Side-chain swaps in an antibody Fv modelled against a bacterial PAAR domain-containing protein

The starting design was an antibody Fv whose heavy chain (HC) and light chain (LC) sat across a patch made mostly of loops on a bacterial PAAR domain-containing protein. All structures and binding changes described here were computed predictions, not experimental observations.

Target sequence: MPGTVLHTGTIASCPHGGILTVVKTTSPRVSVSYMPVAVLTDQGLVAGCAFTLPDGKPQPCVTTRWIAAATRIRVNGQPVLINPVTALCLSAEQIPGGPPIIAASQSRVMGT

Starting design: VH: QVQLQQSGPDVVRPGVSVKISCKGSGYTFTDYFMHWVKQSHAKSLEWIGVIRPSKGKTKYNQKFKGKAAITVDKSSSTAYLELARLTSEDSAIYYCASEDYRYGDVYWGQGTSVTVSS VL: DIVLTQSPATLSVTPGDSVSLSCRASQTVHKKLHWYQQKSHESPRLLIKYASKLASGIPSRFSGSGSGTDFTLSINSVETEDFGMYFCQQNYRNPYTFGAGTKLELK

Predicted structure:
């Protein structure tokens, strides 16, 4: 079924409670709920993650890697991010710490 | 494809030690964390501890410190749980579980029954 | 230790019913709450990871929701192969802990 479109105001986190913020890498041209729409090339930043590996080694999430996005909807030539999103939260060492969790309700726009 | 094969059941006397094996196949053994979990008949599952096979580093549930020792043999892709000075309270099924922490996938062995009889 | 309290202890249902199982954590585990199914004489089987993500091979009639301290596993239209024990598990803090389980049984 159609997924919900992500934007810079989307409420999201890493699985460990770190706050995930979508940051535009290009000038916004399309908005949802007055917030620019997120695309595949936009950066996800995670703050406040205190994740440790099972052996106690610190491995906090700091960024996201977006893996899949909409197939038909594009903004500035880039596929739009749609929840449920295929993505990973990554440490500074680029080690996955789990998927991002999208908690905010979808606004008025749905995509596929 | 990930498979964990545990050693067979043990029936032992109180006071001895037992060593359970868990052989992993179908994945890169050193990329996953190996956990051990106890399930007694009357109780839910209890996490014993974990080992990072690449480094041999362990973490234990404080309840099992002094009772349990977790080791690995990387060359044979095998993890071990040793239980010391067994009492009837140690009678349980013991599971190994391999975790791909990157994606949150967890694969379980078939379990090893340990029975401590007087 | 983080205590996970599951309710109810037992659910008696007929196939086709929809059910919800509750898991409450004594302190926040954020999204590090996972659900397992265990049938008689079998190893636990991962159903739901990170509170809401279906594990590989799990039918879509299973779903999970919640974050922080309150979590729900839902089964839409229970099938006969679904009877068994359901455990929640947290891996946010050492020691990792499990709930005592909810038994799903035929009415």
């Amino acid at each position: 079924m159609p997924g919900t479109v992500l934007h810079t105001g989307t409420i999201a986190s890493c699985p460990h409670g770190g706050i995930l913020t979508v940051v535009k890498t290009t000038s916004p041209r399309v908005s949802v709920s007055y917030m620019p729409v997120a695309v595949l090339t936009d950066q996800g930043l995670v703050a406040g993650c205190a994740f440790t590996l099972p052996d106690g080694k610190p491995q906090p999430c700091v960024t996201t890697r977006w893996i899949a996005a909409a197939t038909r909807i594009r903004v500035n030539g880039q596929p739009v991010l749609i929840n449920p999103v295929t993505a990973l939260c990554l440490s500074a060492e680029q080690i996955p710490g789990g998927p991002p969790i999208i908690a905010a309700s979808q606004s008025r726009v749905m995509g596929t | 494809q990930v498979q964990l094969q545990q050693s067979g059941p043990d029936v032992v006397r109180p006071g001895v030690s037992v060593k359970i094996s868990c052989k992993g196949s179908g994945y890169t053994f050193t990329d996953y964390f190996m956990h051990w979990v106890k399930q007694s008949h009357a109780k839910s599952l209890e996490w014993i501890g974990v080992i990072r096979p690449s480094k041999g580093k362990t973490k234990y549930n404080q309840k099992f410190k002094g009772k349990a020792a977790i080791t690995v043999d990387k060359s044979s892709s095998t993890a071990y749980l040793e239980l010391a000075r067994l009492t009837s309270e140690d009678s349980a099924i013991y599971y190994c579980a391999s975790e791909d922490y990157r994606y949150g996938d967890v694969y379980w062995g078939q379990g090893t029954s340990v029975t401590v009889s007087s | 230790d983080i205590v996970l309290t599951q309710s109810p202890a037992t659910l008696s249902v007929t196939p086709g019913d929809s059910v919800s199982l509750s898991c409450r954590a004594s302190q926040t585990v954020h999204k590090k709450l996972h659900w397992y199914q265990q049938k008689s004489h079998e190893s636990p089987r991962l159903l739901i990871k990170y509170a809401s993500k279906l594990a590989s091979g799990i039918p879509s009639r299973f779903s999970g929701s919640g974050s922080g301290t309150d979590f729900t596993l839902s089964i839409n239209s229970v099938e006969t192969e679904d009877f068994g024990m359901y455990f929640c598990q947290q891996n946010y803090r050492n020691p990792y802990t499990f709930g005592a389980g909810t038994k799903l049984e035929l009415k």

Residues were numbered sequentially along each chain, not by an antibody scheme. HC F33 lay against target L53, P54 and D55, with HC H35 and V50 also meeting P54. HC R52, K57 and K59 surrounded the acidic target D55, and R52 formed a salt bridge with it. In CDR-H3, HC Y101 contacted target L53 and I95, HC R102 met target P96, and HC Y103 met target L88. LC H30, K31 and K32 covered the target's P15 to G17 segment, while LC Y50 and K53 rested on target P99. Each trial was built on and compared with the best design up to that point, called the template.

Trial 1. Here LC Y92→L kept predicted binding about steady. The tyrosine, in CDR-L3, had only grazed target H16, and the leucine made no lasting contact, which suggested that the ring contributed little. The starting design remained the template.

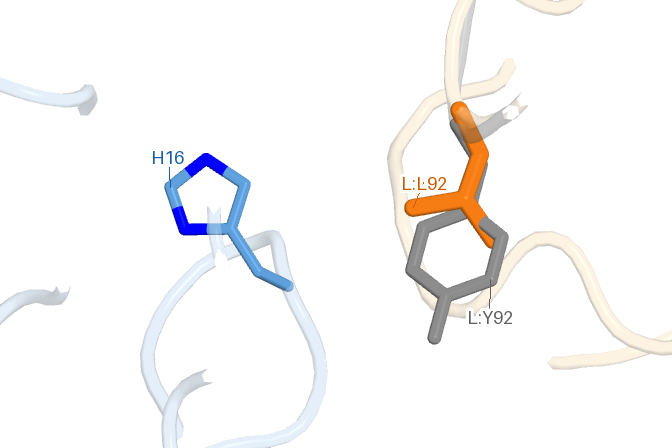
LC Y92→L beside target H16, with the old side chain in gray, the new one in orange and the target in blue. These views use one predicted model apiece and draw its polar contacts as dashes; the text counts only contacts that most of the models share.

Trial 2. Carrying LC K31→M, the binder was predicted to attach to the target more firmly. At this CDR-L1 position, both residues lay against target P15 and I101 and formed a backbone-to-backbone hydrogen bond with P15. The unchanged contacts did not explain the gain, although an uncharged methionine plausibly suited these nonpolar neighbours better than a lysine, whose charge is costly to shield from water. The swap entered the template.

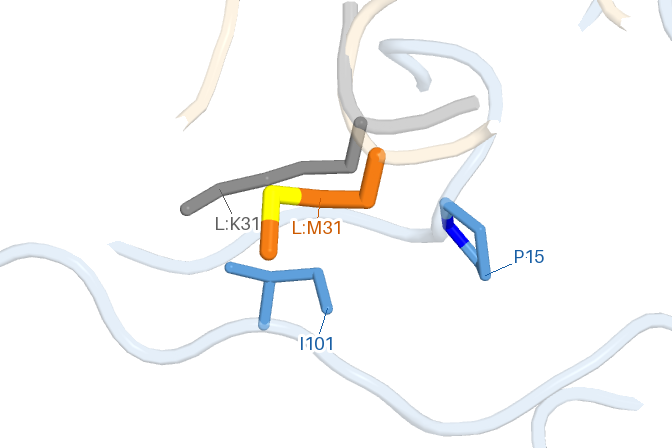
LC K31→M with target P15 and I101.

Trial 3. After HC K57→L / LC V29→F / LC K32→S, the computed affinity was much lower. HC K57 had rested on target D55 and hydrogen-bonded to its backbone, whereas leucine, with no side-chain donor, hardly reached it. LC S32 made a hydrogen bond to the backbone of target P15 but gave up the lysine's packing against P15 and H16. LC position 29 only skimmed P15 with either residue. The losses on two separate target loops were likely causes, but their shares could not be separated. The template was unchanged.

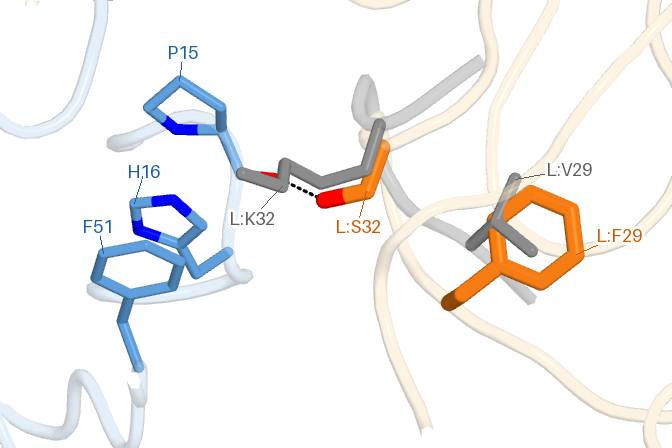
LC K32→S / LC V29→F with target P15, H16 and F51.

Trial 4. Here HC R52→K / HC Y103→K lowered modelled binding. Although HC K52 kept the positive charge, it lost the salt bridge and made only glancing contact with target D55, perhaps because it lacked arginine's reach and broad guanidinium group. HC K103 did not maintain the tyrosine's contact with the nonpolar target L88. Either loss could have mattered, and neither swap was kept.

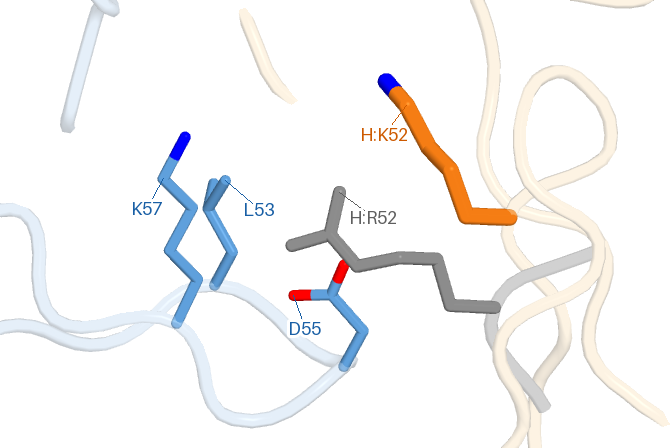
HC R52→K with target L53, D55 and K57.

Trial 5. Carrying HC R102→M / LC H30→S / LC Y92→D, the binder was expected to attach far less firmly. In the template, HC R102 had rested on target P96 and LC H30 on target H16 and G17, while LC Y92 had brushed H16. The variant could not be placed reliably on the target, so there were no new contacts to interpret and no single swap to blame. The template stood.

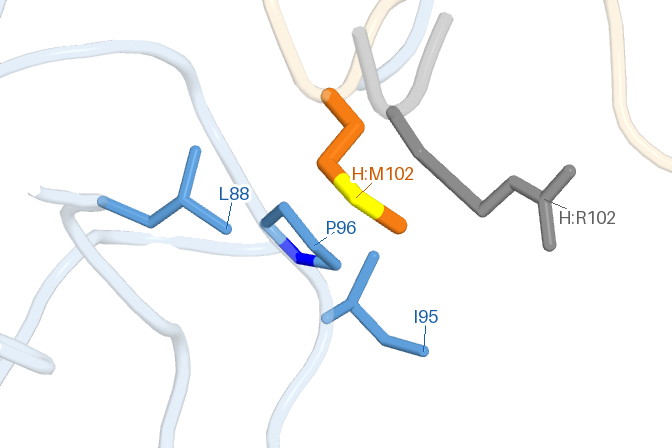
HC R102→M with target L88, I95 and P96.

Trial 6. After HC Y101→W / HC Y103→S, the predicted affinity was much lower. The tryptophan still lay against target L53 and I95, but the small serine lost hold of target L88. That loss, also seen in trial 4, suggested a need for bulk at HC position 103, though a poorer fit of the larger ring at 101 could not be excluded. Both swaps were dropped.

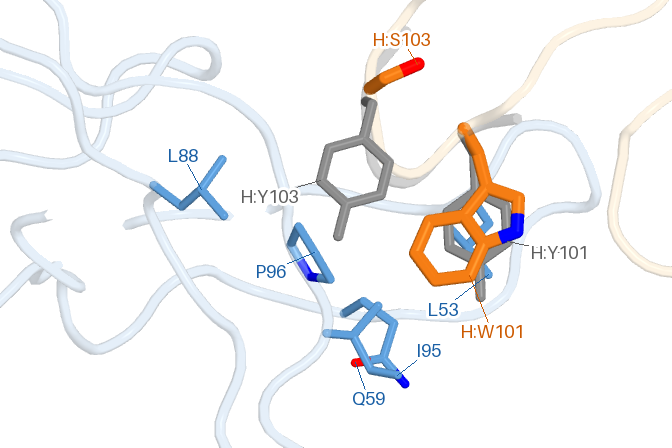
HC Y101→W / HC Y103→S with target L53, Q59, L88, I95 and P96.

Trial 7. Here HC E99→D / LC Y50→F raised computed binding. Neither position changed partners: HC D99 grazed target P54 as the glutamate had, and LC F50, in CDR-L2, kept the ring against target P15, G98 and P99. The new contacts arose elsewhere. HC Y101 reached target F51 and hydrogen-bonded to target Q59, and HC R102 added contact with target I95. The shorter acid may have let CDR-H3 settle closer, or removing the hydroxyl may have suited the proline-rich surface. Both swaps joined the template.

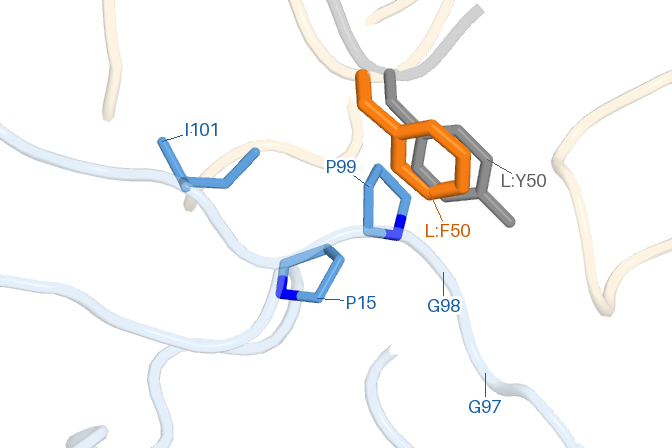
LC Y50→F with target P15, G97, G98, P99 and I101.

Trial 8. Carrying HC F33→S / HC Y103→H / LC Y92→T, the binder was predicted to hold the target far less firmly. HC F33 had spanned target L53 to D55, HC Y103 had covered target L88 and P96, and LC Y92 had been marginal at target H16. No dependable bound arrangement emerged, so the loss of aromatic surface was only a plausible explanation. The template was retained.

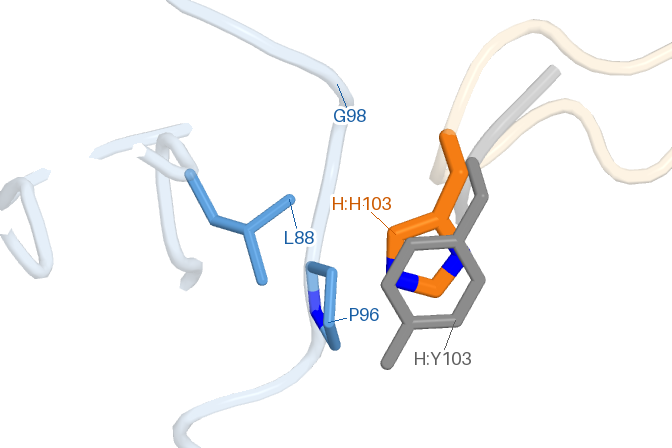
HC Y103→H with target L88, P96 and G98.

Trial 9. After HC R102→Y / LC M31→K / LC F50→Y, the modelled affinity was lower. The two LC swaps restored the starting residues without altering their contacts. HC Y102 still met target P96 but lacked the arginine's contact with target I95 and its main-chain hydrogen bond with target G98. HC Y101 also lost target F51 and Q59, and HC K57 lost its hydrogen bond to target D55. The decline fitted a looser CDR-H3, but the new tyrosine's effect could not be distinguished from the reversions. None was adopted.

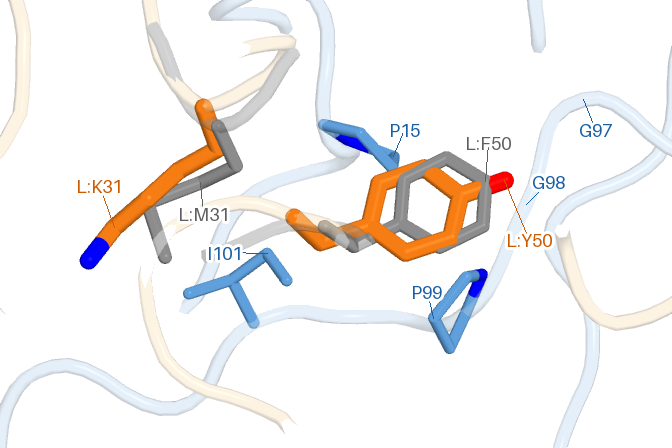
LC F50→Y / LC M31→K with target P15, G98, P99 and I101.

Trial 10. Here LC K32→I lowered predicted binding. Isoleucine contacted target P15 and H16 just as lysine had, and the losses appeared on the other chain: HC Y101 no longer engaged target F51 or Q59, and HC R102 lost its backbone hydrogen bond with target G98. A stiff, branched side chain in place of a flexible, charged one may have shifted how CDR-H3 was seated. The template kept its lysine.

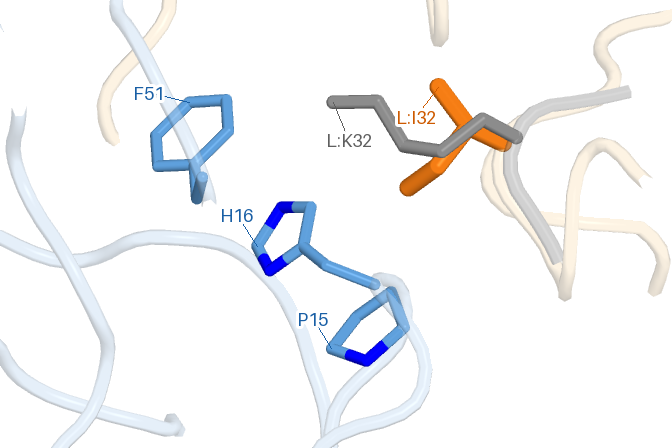
LC K32→I with target P15, H16 and F51.

Trial 11. Carrying HC F33→Y / HC R52→G, the binder was expected to attach much less firmly. Both original residues had engaged the target's L53 to D55 loop, but the variant's placement was too uncertain to assign contacts. Glycine could not have supplied the salt bridge to target D55, a likely cost, while the effect of the added hydroxyl remained unknown. The template did not change.

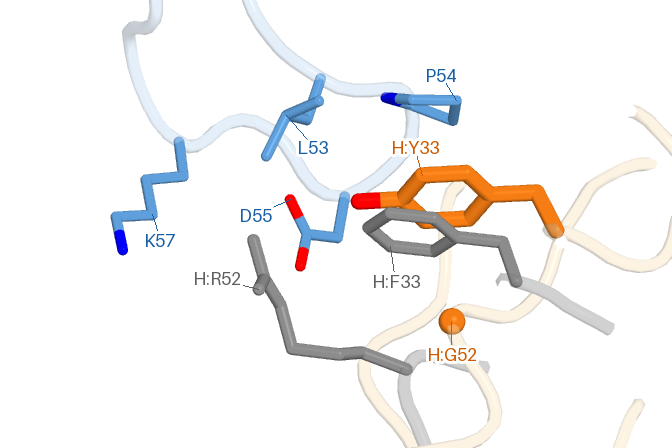
HC F33→Y / HC R52→G with target L53, P54, D55 and K57.

Trial 12. After LC M31→H / LC Y92→L / LC Y96→W, the computed affinity was higher. LC H31 preserved the packing against target P15 and I101 and the backbone hydrogen bond with P15. In CDR-L3, LC L92 and W96 gave up faint contacts with target H16 and P54, respectively, while the unchanged LC N94 gained a hydrogen bond to the backbone of P54. The benefit may therefore have come from a repositioned loop. LC Y92→L alone had been neutral on an earlier template, which pointed toward the other swaps without isolating either. All three were carried forward.

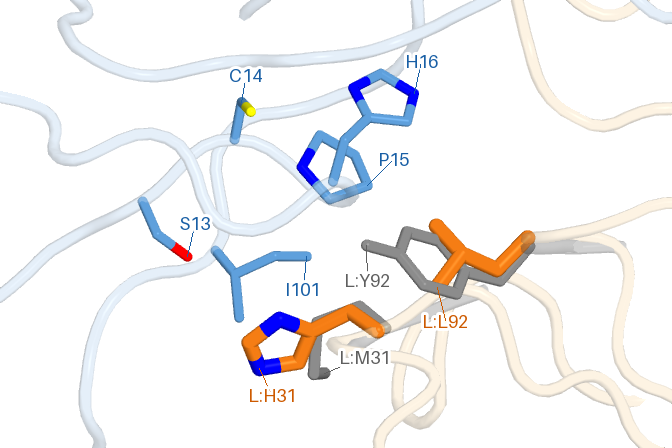
LC M31→H / LC Y92→L with target S13, C14, P15, H16 and I101.

Trial 13. Here HC F33→A lowered modelled binding. Where the CDR-H1 ring had covered target L53, P54 and D55, alanine reached only P54. HC R52 picked up target L53 and HC Y101 picked up P54, but HC H35 lost P54, HC Y101 lost target F51, and HC K57 lost its hydrogen bond to D55. The ring thus appeared both to cover the loop and to keep its neighbours in position. The template kept the phenylalanine.

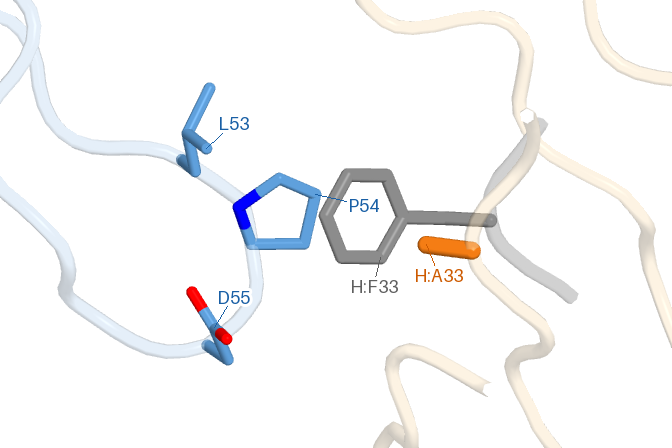
HC F33→A with target L53, P54 and D55.

Trial 14. Carrying HC K57→T / HC R102→D / HC Y103→V, the binder was predicted to attach far less firmly. The threonine still touched and hydrogen-bonded to target D55. The aspartate, however, merely skirted target G97 and G98, losing the arginine's packing on target I95 and P96 and its backbone bond to G98. The valine scarcely reached target L88, and HC Y101 lost target F51 and Q59. The shorter CDR-H3 side chains probably left this nonpolar surface poorly covered. The swaps were discarded.

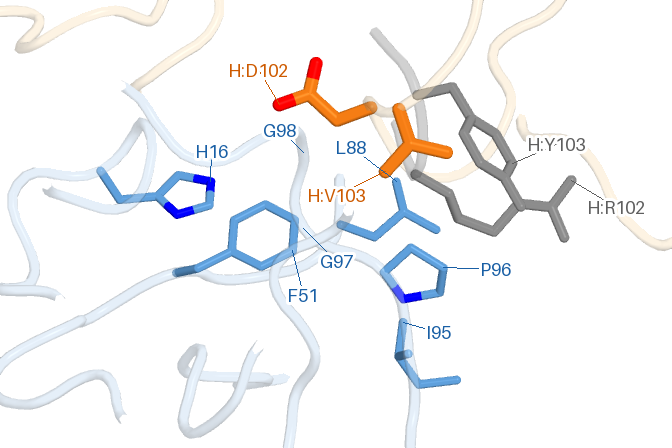
HC R102→D / HC Y103→V with target L88, I95, P96, G97 and G98.

Trial 15. After HC K57→E / HC Y101→N / LC H30→T, the expected affinity was much lower. HC E57 formed a salt bridge with the target's own K57 but placed a negative charge beside target D55 and lost the hydrogen bond to its backbone. HC N101 made only slight contacts where tyrosine had engaged target F51, L53, Q59 and I95, and HC R102 and Y103 lost target I95 and P96, respectively. LC T30 kept target H16 and exchanged contact with target G17 for a hydrogen bond to the backbone of target P15. The new polar contacts apparently did not offset the repulsion and lost packing, and the template stood.

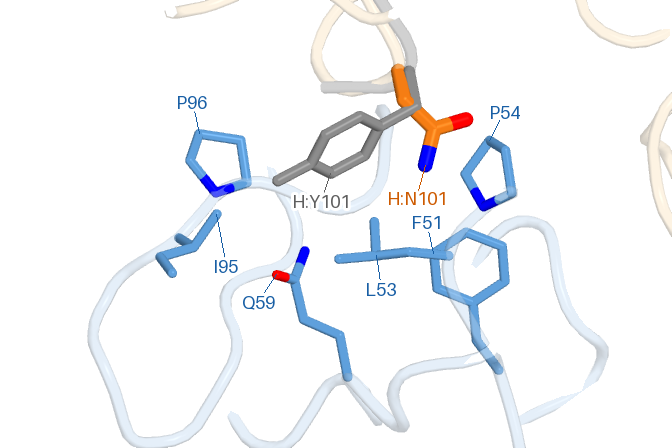
HC Y101→N with target F51, L53, Q59 and I95.

The best design was the template from trial 12, which differed from the start by HC E99→D / LC K31→H / LC Y50→F / LC Y92→L / LC Y96→W. It was predicted to bind far better than the starting design, and its interface was modelled with confidence.

Final design: VH: QVQLQQSGPDVVRPGVSVKISCKGSGYTFTDYFMHWVKQSHAKSLEWIGVIRPSKGKTKYNQKFKGKAAITVDKSSSTAYLELARLTSEDSAIYYCASDDYRYGDVYWGQGTSVTVSS VL: DIVLTQSPATLSVTPGDSVSLSCRASQTVHHKLHWYQQKSHESPRLLIKFASKLASGIPSRFSGSGSGTDFTLSINSVETEDFGMYFCQQNLRNPWTFGAGTKLELK

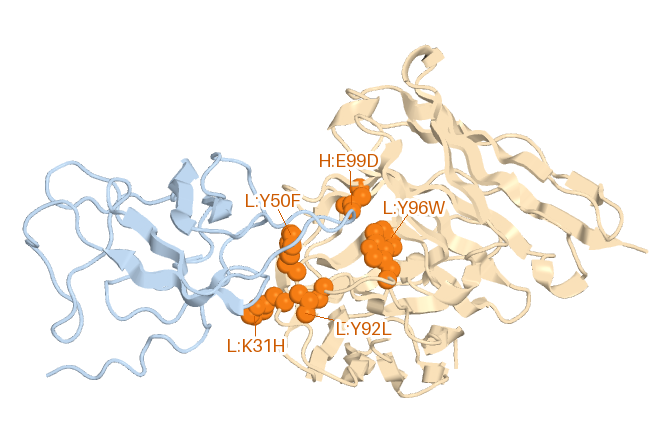
The whole final complex, with the target in pale blue, the binder in pale orange and the side chains that differ from the start as orange spheres.

Overall, the predictions favored a binder that held three target loops together. At target L53 to D55, they favored a phenyl ring at HC position 33, as a single swap showed, along with the basic HC R52 and K57 around D55 and a hydrogen bond from LC N94 to the P54 backbone. At target I95 to P99 and nearby L88, they favored the large side chains of HC Y101, R102 and Y103, together with LC F50, although that evidence came from combined swaps. Around target P15, they favored methionine or a largely neutral histidine at LC position 31, and lysine over isoleucine at LC position 32. LC position 92 tolerated the loss of its ring. Designs that shrank the main contact residues or put an acid beside target D55 were predicted to bind worse, whereas every predicted gain came from swaps that left the main contacts intact.